Q: An isoleucine sits between a glycine and a lysine in a loop of the target, ribosome maturation factor RimM from a gammaproteobacterium. A 76-residue minibinder is modelled against that loop.

The target sequence is: MTNNESVVLGRITAVHGIKGWVTIRSFTAQPTDIFAYDLFIKNNKKNIKIIIEEFKVLTKKIIAKIKSVNHIEQAMPFVGEDLLTDKQNLSKDSDSEYFWYELISCEVYNKENKKLGVVKFLERIGDNDVMIISSDNEKQDVLIPFIKTYIVDVNLDQKLIKVDWDENF

The starting binder is: RPASPRYRRALRDLVLALREELANGVSEDIDDDYFDIDEPEYRARGRQIREAIERGDAREAMRALDEMLEVIERAQ

This is the structural model for those sequences.
């Protein structure tokens, strides 16, 4: 359990347009990973929760829509603020023994040691985290819920995940 | 309802920043909503700016940005 410490995951660097969107500089290895976390900013010793409703990846930047920030004048005060998360929030719940950033980039193999791909990112669907797995050899990403039904083993030192997953389509 | 003074200043700052980027030859990543302005006093010029940028017409975009600045300054 973390000591209620915070980690800087990114920064709001500019406004984007007049509708309250902001530009995000991400400090995570995969830039959009920042949006998978519970985020806040510190203002005068207070934590202000930041809820990202939507984000878009543009050619040269990533933009995000903060809940209840609908106009440029509301977005301006956020420019320059660091986006933080608590270390404990890096482990999304008690059913997950792993942070999402630990799982990203792990190679995924089935029971027969066939490589299914690499974890590109995770997405919360309902109550479950779902791994989005991509491979140059496959036309479509493979979606595998990160639950004990499918997860046989996780080796973070070697960045390997073994799954019990049937490739039936 | 009329645009607030805070909105007008924020819009002015956005217009100035974009004008500087275009003057330096840096293209801004503009999506459909960037200048989709609801306020009647600015709506037509916002559209003009967006369309000029979409066409790659830098001179028209710069001119439209300057006209927007004039409208903003008159309202203050």
């Amino acid at each position: 359990m973390t000591n209620n410490e915070s980690v800087v995951l990114g920064r709001i660097t500019a406004v984007h347009g007049i509708k309250g969107w902001v530009t995000i500089r991400s400090f995570t290895a995969q830039p959009t990973d920042i949006f998978a976390y519970d985020l806040f900013i510190k203002n005068n010793k207070k934590n202000i929760k930041i809820i990202i409703e939507e984000f878009k990846v543009l050619t040269k930047k990533i933009i995000a829509k903060i809940k209840s920030v609908n106009h440029i004048e509301q977005a301006m005060p956020f420019v320059g603020e660091d986006l933080l998360t608590d270390k404990q929030n890096l482990s999304k719940d008690s059913d997950s023994e792993y942070f999402w950033y630990e799982l990203i980039s792990c190679e995924v193999y089935n029971k027969e040691n066939k490589k299914l791909g690499v974890v590109k990112f995770l997405e919360r669907i309902g109550d479950n985290d779902v791994m989005i797995i991509s491979s140059d050899n496959e036309k479509q990403d493979v979606l595998i819920p990160f639950i004990k039904t499918y997860i046989v083993d996780v080796n973070l030192d070697q960045k390997l995940i073994k799954v019990d997953w049937d490739e039936n389509f | 309802r009329p645009a607030s003074p805070r909105y007008r200043r924020a819009l002015r700052d956005l217009v100035l920043a974009l004008r500087e980027e275009l003057a330096n030859g840096v293209s801004e990543d503009i999506d459909d909503d960037y200048f989709d302005i609801d306020e009647p006093e600015y709506r037509a010029r916002g559209r003009q700016i967006r369309e000029a940028i979409e066409r790659g017409d830098a001179r028209e975009a710069m001119r439209a940005l300057d006209e927007m600045l004039e409208v903003i300054e008159r309202a203050q």

How does the binder sit?

A: Its first helix lies against the target's Ile72 and Glu73. Its long acidic loop runs past target residues His16 to Lys19, including that isoleucine, Ile18, and reaches Lys56 to Lys61. All structures and binding outcomes here are computed, not measured.

Q: The first step is D29L. Binder Asp29 rests against target Leu58 and Thr59 and hydrogen-bonds to the backbone of Thr59 and Lys60. If I keep only mutations that improve binding, does this qualify?

A: It doesn't; predicted binding goes down, and the variant has no reliable placement. Leucine's side chain cannot accept hydrogen bonds, so it probably leaves this loop unanchored.

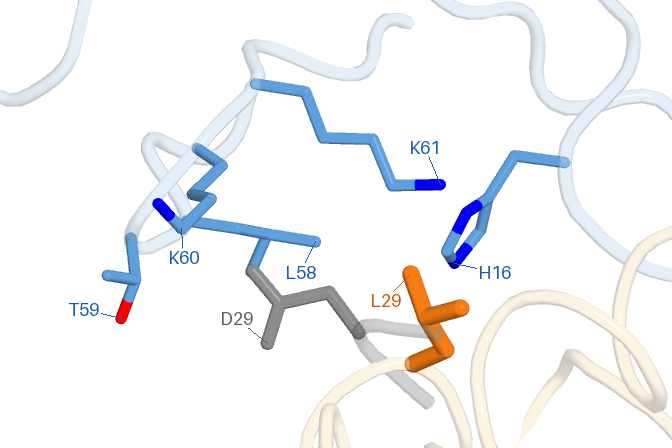
D29L beside target Leu58, Thr59 and Lys60, with the old side chain gray, the new one orange and target residues blue. In every panel, a dashed line is a polar contact in that particular model; the discussion ignores those that don't recur across predictions.

Q: V71A shortens a valine in the binder's third helix with no lasting target contact. Is it a poorer binder than the current lead?

A: No, it is predicted to be equivalent, and the lead stands. Alanine makes no contact either. Binder Asp29 gains a hydrogen bond to target Thr59, while binder Arg6 leaves target Glu73.

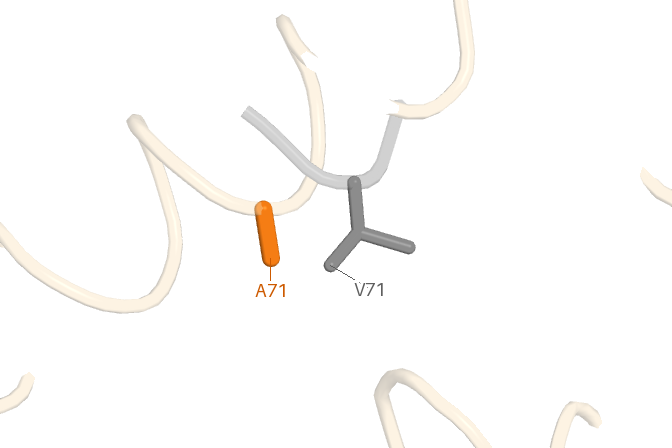
V71A, with no target residue close enough to draw.

Q: Binder Ile37, in the loop, leans on target Ile18. Does I37F improve binding?

A: Yes, by a large predicted margin, and it becomes the current lead. Phe37 meets the same residue, and its broad, flat ring probably covers that hydrophobic side chain better.

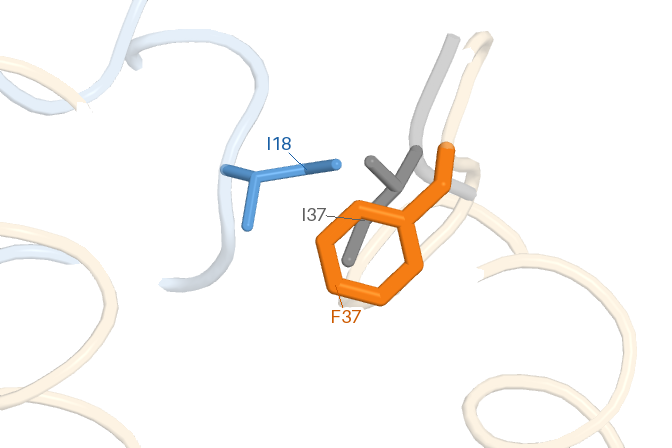
I37F beside target Ile18.

Q: Binder Ser27 hydrogen-bonds through its backbone to target Lys60. Asp36 does likewise with target Lys19 and also lies against it, while Phe37 covers Ile18. With S27D, D36A and F37G, would binding get stronger?

A: No, it is predicted to weaken. Asp27 keeps its bond and nestles against Lys60, but Ala36 and Gly37 only graze the target. The binder's first helix shifts its contacts toward Ile18, partly leaving Ile72 and Glu73. Losing the ring is a likely cause, though the mutations aren't separated.

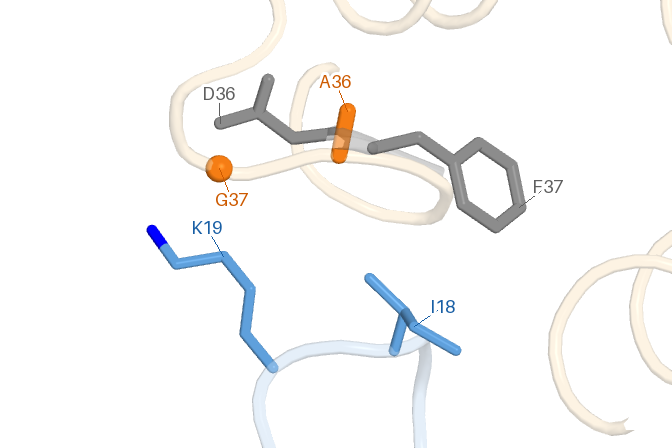
D36A and F37G near target Ile18 and Lys19.

Q: Binder Ala10 sits against target Ile72 and Glu73, Leu11 brushes Ile18 and Ile72, and Asp36 engages Lys19. Do A10Y, L11H and D36F together lose or gain affinity?

A: They lose a great deal of predicted affinity, leaving no dependable pose. Tyrosine may crowd the space alanine fits, and histidine brings polarity near two isoleucines, but no single mutation can be blamed here.

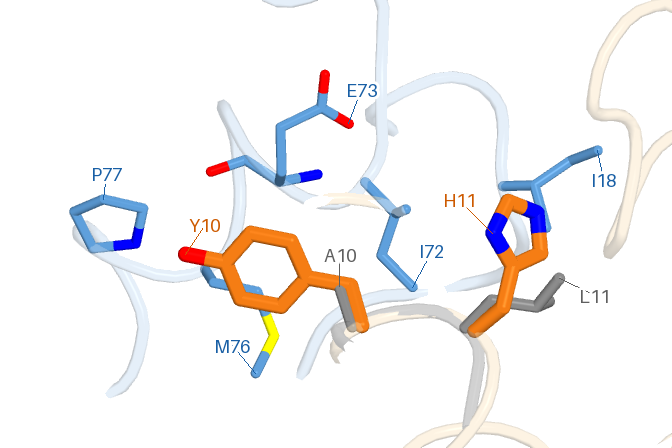
A10Y and L11H, laid onto the earlier design's pose, near target Ile18, Ile72 and Glu73.

Q: Binder Arg6, in the first helix, lies against target Glu73. Does R6E make the cut as an improvement?

A: It does; predicted binding goes up, making this the current lead. Glu6 still touches Glu73. Like charges ordinarily repel, so the contacts don't explain the gain.

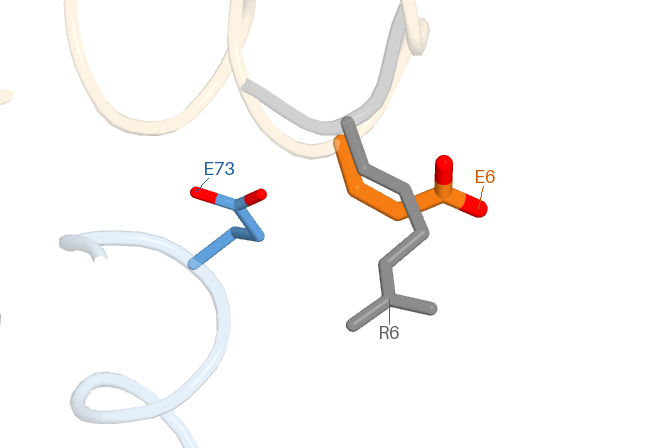
R6E beside target Glu73.

Q: Binder Leu14 touches target Gly17 and Ile72. Tyr34 lies over His16 and Gly17 and pairs backbones with Ile18, which Phe35 skims. Do L14A, Y34T and F35Y make a poorer binder?

A: Yes, far poorer in the prediction, with no trustworthy arrangement. Glycine leaves room for a partner's bulky side chains, so shrinking both residues over Gly17 plausibly opens a gap. The added hydroxyl at position 35 could also contribute.

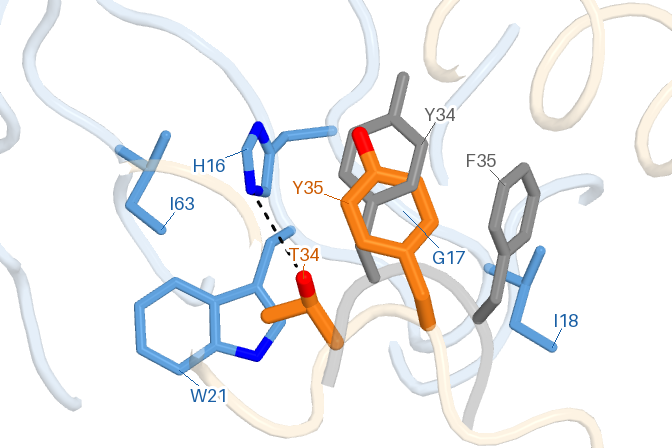
Y34T and F35Y near target His16, Gly17 and Ile18.

Q: Binder Asp38 forms a salt bridge with target Lys19. Does D38G improve binding?

A: No, predicted binding is much worse, and the complex no longer settles convincingly. Glycine removes the charge pair and probably loosens the loop beside Phe37 too.

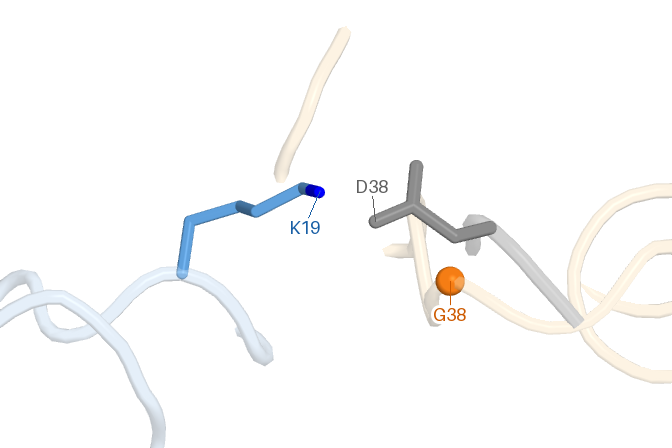
D38G, laid onto the earlier design's pose, near target Lys19.

Q: Binder Ser27 now hydrogen-bonds to target Lys60 through both backbone and side chain. Arg50 and Glu54, in the second helix, make no regular target contact. Would S27D, R50V and E54K strengthen binding?

A: Yes, it is expected to get stronger, and all three join the current lead. Asp27 retains the backbone bond, Val50 and Lys54 stay off the interface, and binder Phe35 settles against target Ile18. A negative charge near Lys60 seems suitable, but S27D also appeared in a weaker variant, and its own share is unknown.

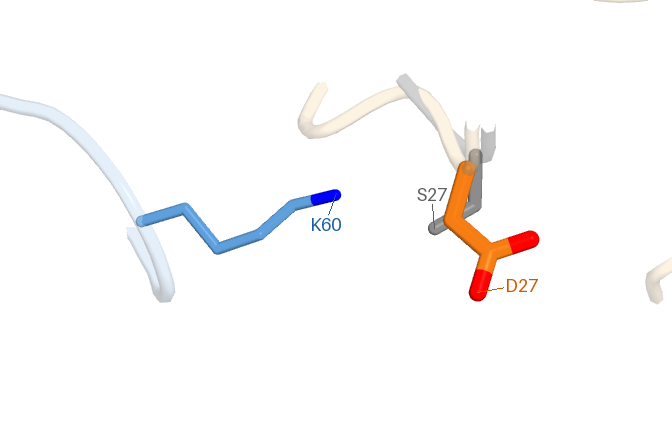
S27D beside target Lys60.

Q: Binder Glu6 touches target Glu73, Leu14 spans Gly17 and Ile72, and Asp38 pairs with Lys19. Is affinity lost or gained with E6P, L14V and D38T?

A: Predicted affinity is lost. Pro6 still meets Glu73, but Val14 no longer reaches Gly17, and Thr38 loses hold of the target. Binder Asp36 trades its backbone bond to Lys19 for a salt bridge, while binder Asp31 loses its bridge to target Lys56. Shorter reach and disrupted charge pairs may both matter.

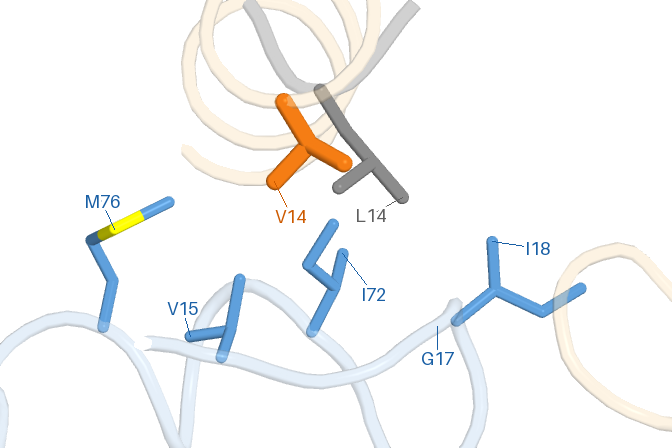
L14V near target Gly17, Ile18 and Ile72.

Q: Binder Leu11 only brushes target Ile18 and Ile72. Does L11I qualify as an improvement?

A: It doesn't; predicted binding is flat, so leucine stays. Ile11 makes firmer contact with Ile18, but similar size and hydrophobicity apparently make the two interchangeable.

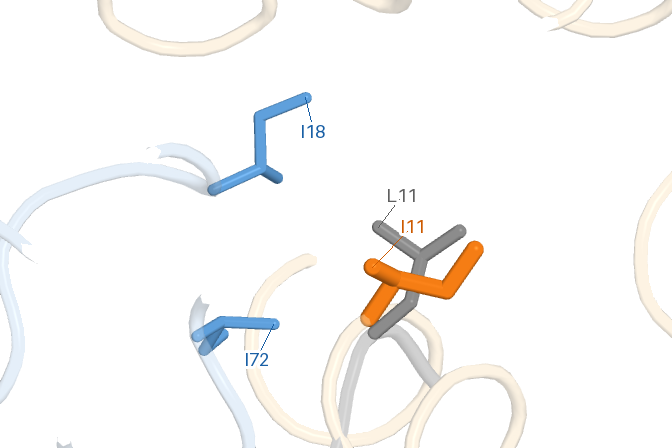
L11I near target Ile18 and Ile72.

Q: Is L11H alone, beside those same isoleucines, a poorer binder than the current lead?

A: Yes, it is predicted to be far poorer. His11 skims both residues as leucine does, so the contacts alone don't explain it. A polar ring may be costly in this greasy setting, or may disturb the binder's own packing.

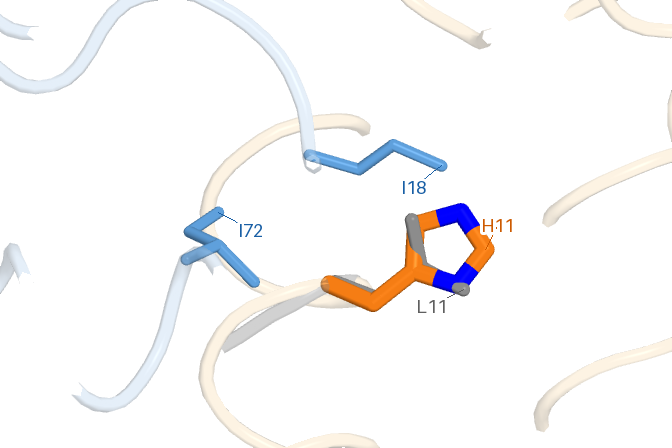
L11H near target Ile18 and Ile72.

Q: Besides Leu11's light contacts, binder Glu28 now just grazes target Lys60, and Phe37 covers Ile18. Do L11Y, E28D and F37W improve binding?

A: No, they make predicted binding much worse. Tyr11 reaches Ile18, but Trp37 hardly does, and Asp28 sits clear of the target. Binder Glu6 leaves Glu73, and Asp29 loses contacts with Lys60 and Lys61. Two enlarged side chains may compete for room around Ile18, though neither is tested alone.

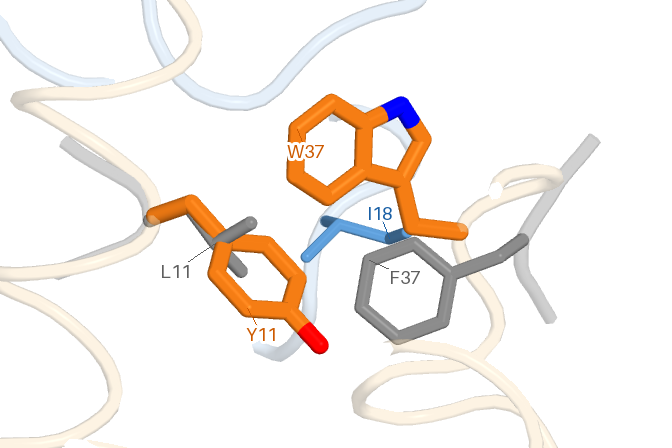
L11Y and F37W near target Ile18.

Q: Binder Arg1 and Val71 have no persistent target contact, while Asp36 lies against target Lys19 and bonds to it through the backbone. If the binder carried R1G, D36A and V71A, would binding get stronger?

A: Yes, in the prediction, and this becomes the current lead. Gly1 makes a backbone hydrogen bond to target Glu73, Ala36 keeps the one to Lys19, and Ala71 stays remote. V71A was neutral alone in the starting design, which hints at the other two without separating them. The bond at position 36 needs no acidic side chain.

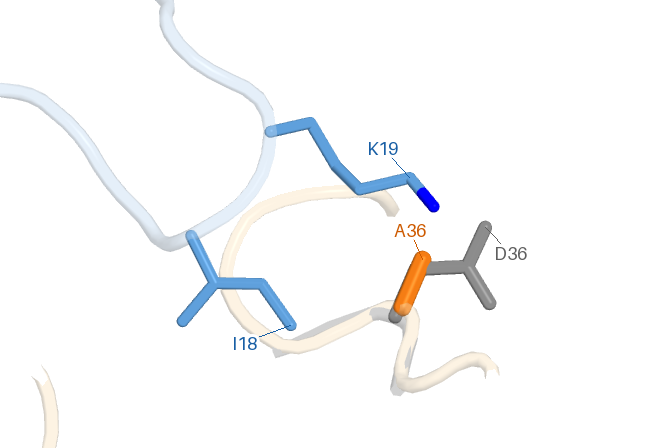
D36A near target Ile18 and Lys19.

Q: F37M replaces the binder's ring over target Ile18 with a flexible chain. Does it lose or gain affinity?

A: It is predicted to lose affinity. Met37 still touches Ile18, and binder Pro2 and Tyr7 pick up contacts with target His71. Like the original isoleucine, methionine probably covers Ile18 less well than phenylalanine.

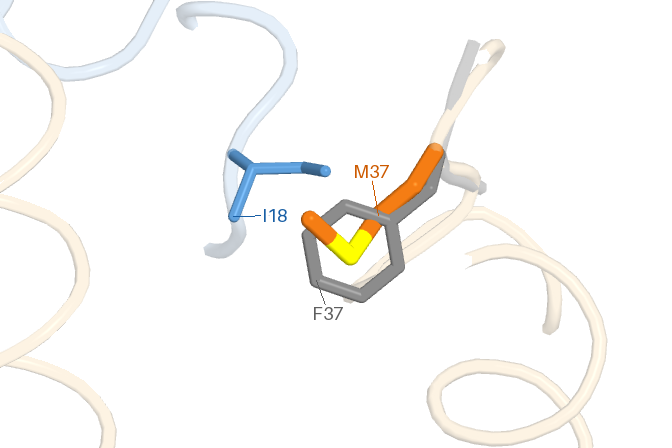
F37M beside target Ile18.

Q: Which design is best overall?

A: The one carrying R1G, R6E, S27D, D36A, I37F, R50V, E54K and V71A. It is predicted to bind far better than the start, with a confidently modelled interface.

Its sequence is: GPASPEYRRALRDLVLALREELANGVDEDIDDDYFAFDEPEYRARGRQIVEAIKRGDAREAMRALDEMLEAIERAQ

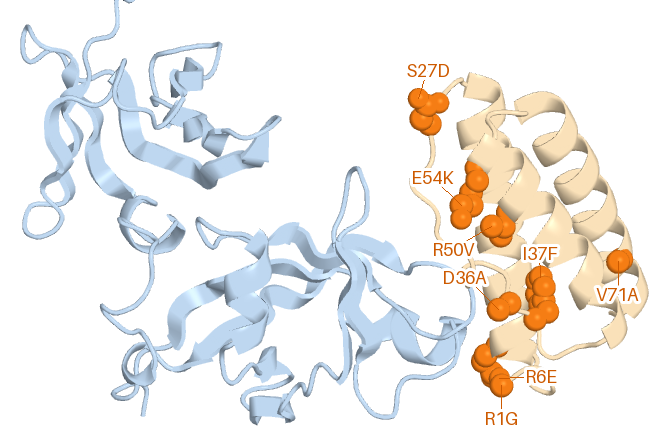
The final complex, with the target pale blue, the binder pale orange and side chains that differ from the start as orange spheres.

Q: What does this target want from a binder?

A: The predictions favor hydrophobic cover for target Ile18, with phenylalanine at binder position 37, Phe35 alongside, and leucine or isoleucine at 11. They also favor acidic residues around that patch: binder Asp38 pairs with Lys19, and Asp29 grips the backbone from Thr59 to Lys61. In the final model, binder Asp27, Glu28 and Asp31 pair with Lys60, Lys61 and Lys56 respectively, though their separate worth is untested.

Binder Tyr34 and Leu14 cover target Gly17, while Glu6, Tyr7 and Ala10 line the target helix carrying Ile72 and Glu73. Glutamate is favored over arginine at 6, and alanine suffices at 36.

The predictions argue against leucine at 29, glycine at 38, histidine at 11 and methionine at 37. Less certainly, since these changes come only in combinations, they disfavor shrinking 14 or 34, enlarging 10, and crowding Ile18 with bigger rings.